A nanobody against capsular synthesis regulator component B

The chemical problem at this site was how to cover exposed hydrophobic side chains while accommodating the charged and polar groups beside them. The target was the bacterial protein capsular synthesis regulator component B, and its largely helical site placed leucine, tyrosine and phenylalanine among lysines and acidic residues. All structures and binding outcomes described here came from computer prediction and were not measured.

The target sequence was: MNINDQHGTITDSVPVYEKKNRTAIIMEPCPITALGINNRLVESCGYRRDGIQQAGSLAELRLALAKYQPQLLIMELCGKSESVLDGLRLIAEVQAGSPHTALLVCTALDEPRVLRQLIASGIRGLMLKQEPAIALVHCVQQVLTGKRSFSHRIRQRHLHDAAASKPLTARELDVLTQLFSGKSVTNVALTLCRDIRTVSTHKRNAMLKLGFRNDGELYLQGKWMAMNGPSFVR

The starting nanobody was: QLQLVESGGGLVQAGGSLRLSCTASGSTRDMGWFRQGPGKEREFVAVISGSGSWHFYVDSVKGRFTISRDNAKNTLYLQMNSLKSEDTAVYYCVAASSGRNSKFYWGKGTRVTVSS

Residues were numbered sequentially along each chain, without an antibody numbering scheme. Each trial made one or two swaps in the reference, meaning the best nanobody so far, and was compared with it.

Trial 1. The swap p.Asp30Tyr, in the nanobody's first binding loop, decreased predicted affinity sharply. Asp30 had rested against target Leu220 and Lys223, forming a salt bridge with the lysine. The tyrosine variant could not be placed reliably on the target, so its contacts were unknown. Lost charge, added bulk or both may have been responsible, and the starting design remained the reference.

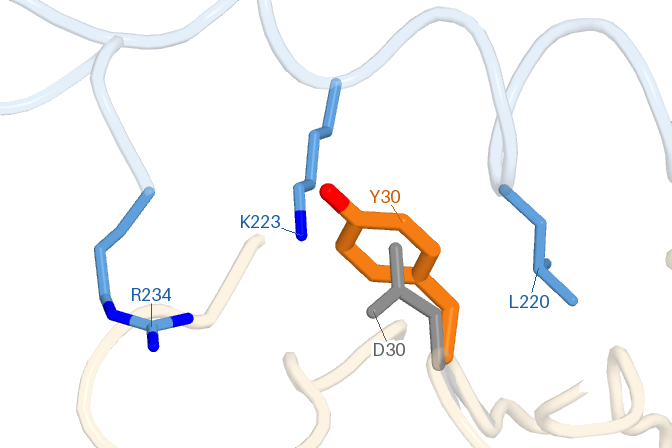
The swap p.Asp30Tyr is laid onto the earlier design's pose, with the old side chain gray, the new one orange, and target Leu220, Lys223 and Arg234 blue. In every panel, a dashed line is a polar contact in that particular model; the text follows the consensus of the predictions, so the two can differ.

Trial 2. With p.Ser49Arg, in the second binding loop, predicted affinity decreased. Serine had only grazed target Lys223, and arginine made similarly marginal contact with target Met227. The contacts offered little explanation, although a long, positively charged side chain might have been unwelcome near a lysine. Serine was kept.

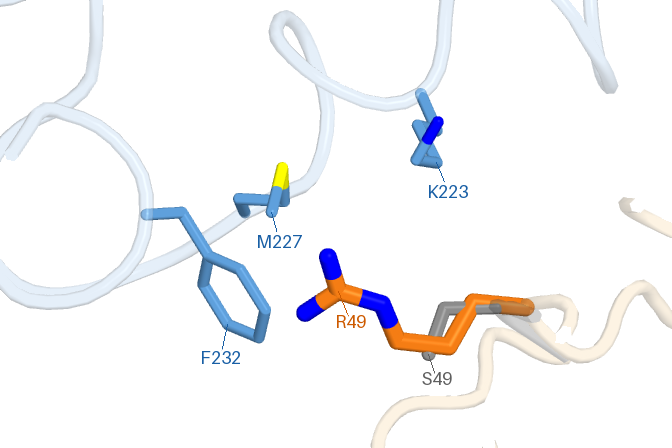
The swap p.Ser49Arg is shown with target Lys223, Met227 and Phe232.

Trial 3. At the base of the third binding loop, p.Ala96Asp increased predicted affinity. Alanine had brushed target Leu220, while aspartate lightly touched both Leu220 and Gln221. Nanobody Phe104 also lost its packing against that glutamine. A carboxylate may have suited this polar edge of the site, but such faint contacts did not establish a cause. The variant with Asp96 became the reference.

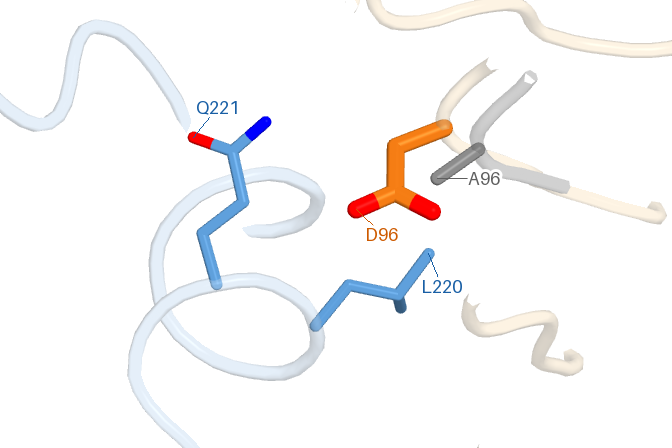
The swap p.Ala96Asp is shown with target Leu220 and Gln221.

Trial 4. Combining p.Trp54Lys in the second loop with the reversal p.Asp96Ala produced a large decrease in predicted affinity. Trp54 had lain against target Lys223, Ala226 and Met227, and Asp96 had skimmed Leu220 and Gln221. No dependable binding arrangement emerged for the variant. Replacing a broad ring with a positive charge near a target lysine was plausibly costly, but the previous gain was also undone, so neither swap could take all the blame. Both were discarded.

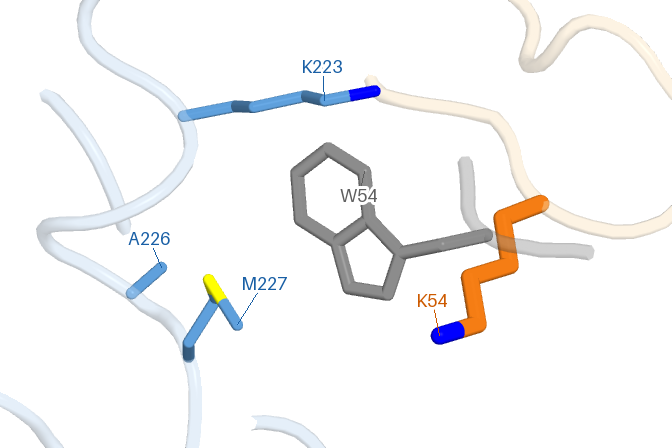
The swap p.Trp54Lys is shown with target Lys223, Ala226 and Met227.

Trial 5. The swap p.Phe56Tyr, on the strand leaving the second loop, decreased predicted affinity greatly. Phenylalanine had nestled among target Phe180, Ser181, Gly182, Tyr219 and Ala226, whereas the variant's placement was too uncertain to assign contacts. Tyrosine added only a hydroxyl, which suggested that this recess poorly accommodated extra length or polarity. The reference was unchanged.

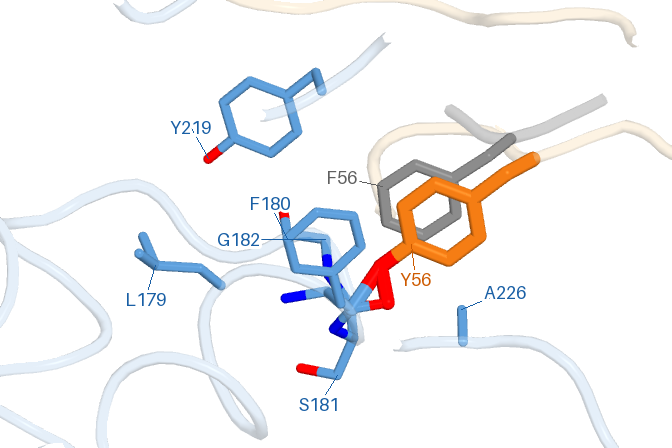
The swap p.Phe56Tyr is shown with target Leu179, Phe180, Ser181, Gly182, Tyr219 and Ala226.

Trial 6. When p.Trp54Val was made alone, predicted affinity decreased. The tryptophan's packing against target Lys223, Ala226 and Met227 gave way to a glancing contact with Met227. Elsewhere, nanobody Ser49 settled against target Lys223 and nanobody Phe104 regained target Gln221, without making up the difference. Valine was hydrophobic but probably too short to cover the same surface, and Trp54 stayed.

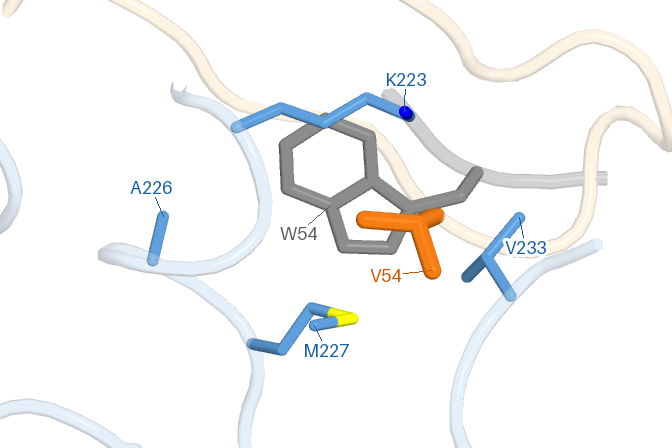
The swap p.Trp54Val is shown with target Lys223, Ala226, Met227 and Val233.

Trial 7. The pair p.Gly32Ile, just after the first loop, and p.Phe56Leu brought a steep decrease in predicted affinity. Where glycine had scarcely reached target Leu220, isoleucine pressed on Tyr219 and Leu220. Leu56 retained only target Phe180 and Tyr219 from the phenylalanine's partners. Nanobody Asp30 stopped packing against target Leu220 and Lys223, and nanobody Phe34 lost target Tyr219, although nanobody Asp59 and Phe104 gained target Lys183 and Gln221, respectively. The bulk at position 32 may have displaced its neighbours, but this trial could not separate the swaps. The pair was dropped.

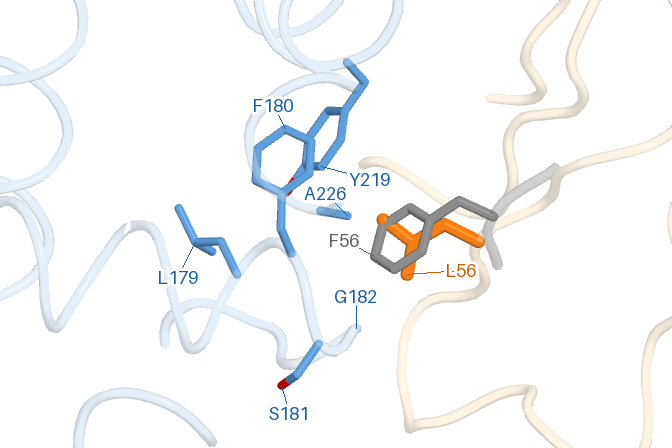
The swap p.Phe56Leu is shown with target Leu179, Phe180, Ser181, Gly182, Tyr219 and Ala226.

Trial 8. Back in the first loop, p.Asp30Phe decreased predicted affinity by a wide margin. It removed the aspartate that had touched target Leu220 and paired with Lys223, and no trustworthy complex was obtained. Because phenylalanine fared like tyrosine, the hydroxyl was unlikely to have been the main difficulty in the first trial. Ring size and loss of the polar, charged group both remained possible explanations. Asp30 was retained.

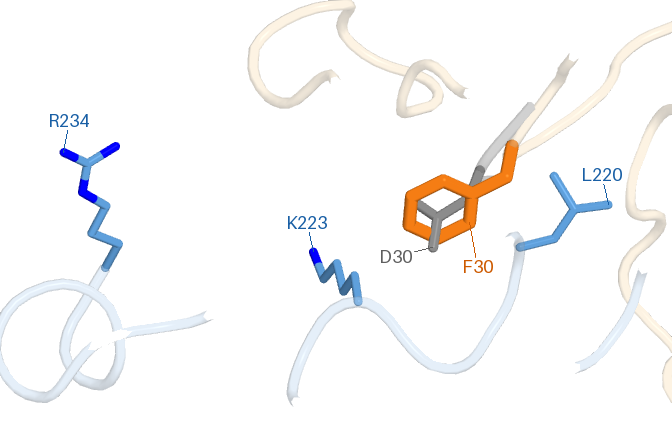
The swap p.Asp30Phe is shown with target Leu220, Lys223 and Arg234.

Trial 9. After p.Phe56Val, predicted affinity showed a large decrease. The ring had spanned from target Phe180, Ser181 and Gly182 to Tyr219 and Ala226, while the valine variant found no convincing position on the target. A short side chain branching close to the backbone probably left too much of that recess empty. The swap was not kept.

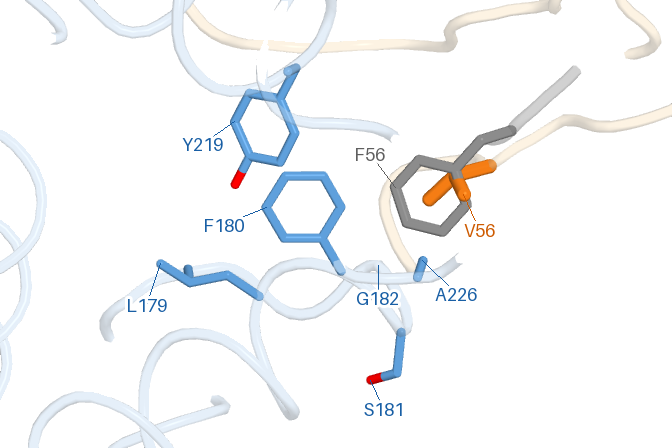
The swap p.Phe56Val is shown with target Leu179, Phe180, Ser181, Gly182, Tyr219 and Ala226.

Trial 10. Adding a methyl group through p.Gly32Ala decreased predicted affinity. Alanine packed against target Leu220, which glycine had hardly touched. However, nanobody Val47 lost its contact with that leucine, and nanobody Asp30 lost its packing against both Leu220 and Lys223. The echo of the isoleucine variant suggested that glycine left room for the target helix to approach the surrounding residues. Gly32 stayed.

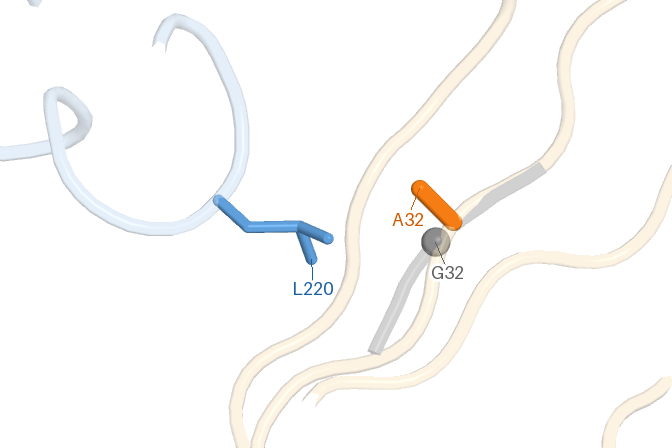
The swap p.Gly32Ala is shown with target Leu220.

Trial 11. Near the end of the third loop, p.Phe104Leu increased predicted affinity. Leucine lay against target Gly216, Glu217 and Leu220, just as phenylalanine had, while nanobody Asp30 ceased to pack against Leu220. The contacts did not explain the gain, though a smaller, more flexible hydrophobic group may have fitted the helix more comfortably. The new reference carried Asp96 and Leu104.

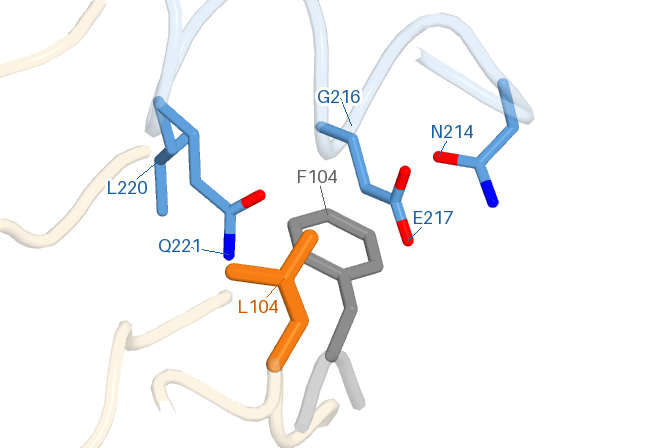
The swap p.Phe104Leu is shown with target Asn214, Gly216, Glu217, Leu220 and Gln221.

Trial 12. Repeated on this reference, p.Phe56Tyr decreased predicted affinity. This time the contacts could be read: tyrosine formed hydrogen bonds to the backbone of target Leu179, Phe180 and Gly182. It kept the packing against Phe180 and Ala226 but lost that against Ser181, Gly182 and Tyr219. The new bonds apparently did not repay the lost packing and the cost of taking a hydroxyl out of water. Tyrosine was again set aside.

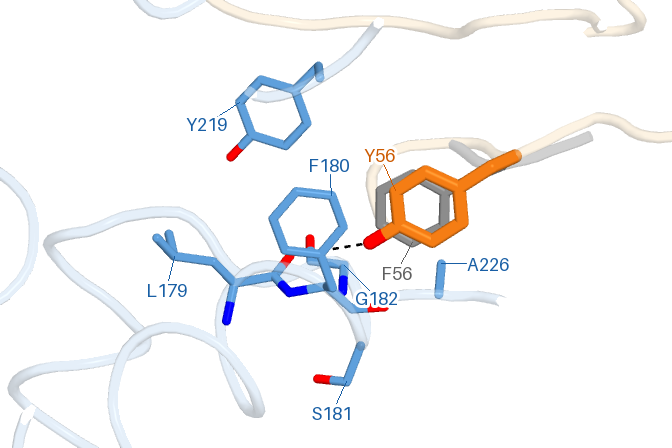
The swap p.Phe56Tyr is shown among target Leu179, Phe180, Ser181, Gly182, Tyr219 and Ala226.

Trial 13. With p.Asp30Asn and p.Phe56Leu together, predicted affinity increased. Position 30 gave up its salt bridge and packing with target Lys223, and asparagine instead rested on Leu220 and hydrogen-bonded to its backbone. Unlike a carboxylate, the amide could donate such a bond. Leu56 kept target Phe180, Ser181 and Tyr219 but lost Gly182 and Ala226. Nanobody Ser49 gained contact with target Lys223, while nanobody Trp54 lost target Met227. Neither swap could be credited alone, but the salt bridge was evidently dispensable here, making bulk the likelier problem with the rings at position 30. Both swaps entered the reference.

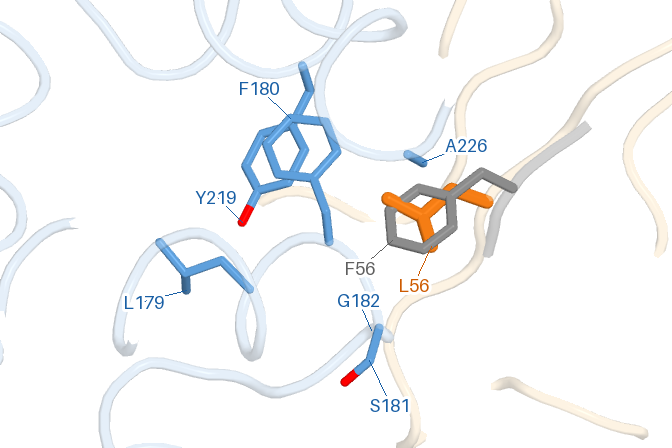
The swap p.Phe56Leu is shown among target Leu179, Phe180, Ser181, Gly182, Tyr219 and Ala226.

Trial 14. On the strand leading into the second loop, p.Val47Tyr decreased predicted affinity sharply. Valine had contacted only target Leu220, whereas tyrosine reached Tyr219 and Lys223 as well. The wider contact did not account for the loss, but a large ring may have crowded the helix in the middle of the interface. Val47 was kept.

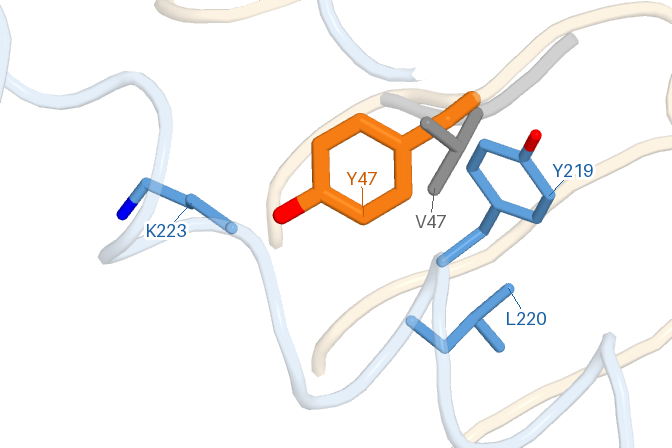
The swap p.Val47Tyr is shown with target Tyr219, Leu220 and Lys223.

The best design overall came from trial 13 and carried p.Asp30Asn, p.Phe56Leu, p.Ala96Asp and p.Phe104Leu. Its predicted affinity was far above that of the start, and its interface was modelled with confidence.

Its sequence was: QLQLVESGGGLVQAGGSLRLSCTASGSTRNMGWFRQGPGKEREFVAVISGSGSWHLYVDSVKGRFTISRDNAKNTLYLQMNSLKSEDTAVYYCVADSSGRNSKLYWGKGTRVTVSS

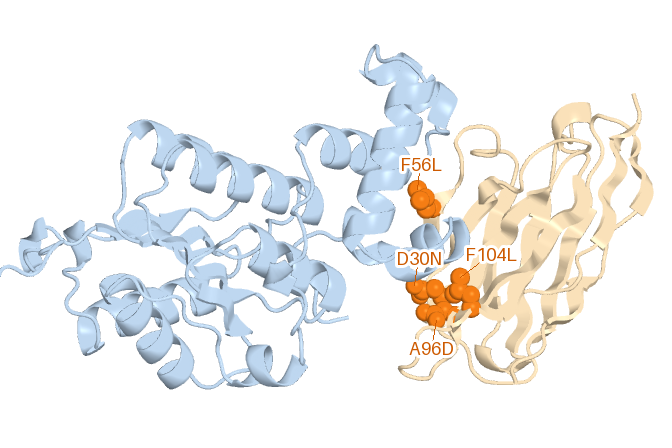
The whole final complex is shown with the target pale blue, the nanobody pale orange, and the side chains that differ from the start as orange spheres.

In this model, target Leu220 was surrounded by nanobody Asn30, Val47, Val94 and Leu104. Nanobody Phe44 and Leu56 met target Tyr219, Phe34 and Trp106 covered target Gly216, and Ser49 and Trp54 lay against target Lys223. Around this packing, nanobody Asp59, Lys62 and Ser102 made hydrogen bonds with target Gly182, Ser181 and Gln221, respectively. Several of these positions were never varied, so their preferences remained untested.

The predictions favored moderately sized hydrophobic side chains on the binder, with valine at 47 and leucine at 104, alongside a broad tryptophan at 54. They preferred glycine at 32, serine at 49 and aspartate at 96, and they favored a compact polar asparagine at 30 when paired with leucine at 56. They argued against aromatic rings at 30, added bulk at 32, tyrosine at 47 or 56, arginine at 49, and shortening 54 or 56 to valine. Overall, they favored a binder that covered the hydrophobic surface while leaving room for the helix bearing target Leu220.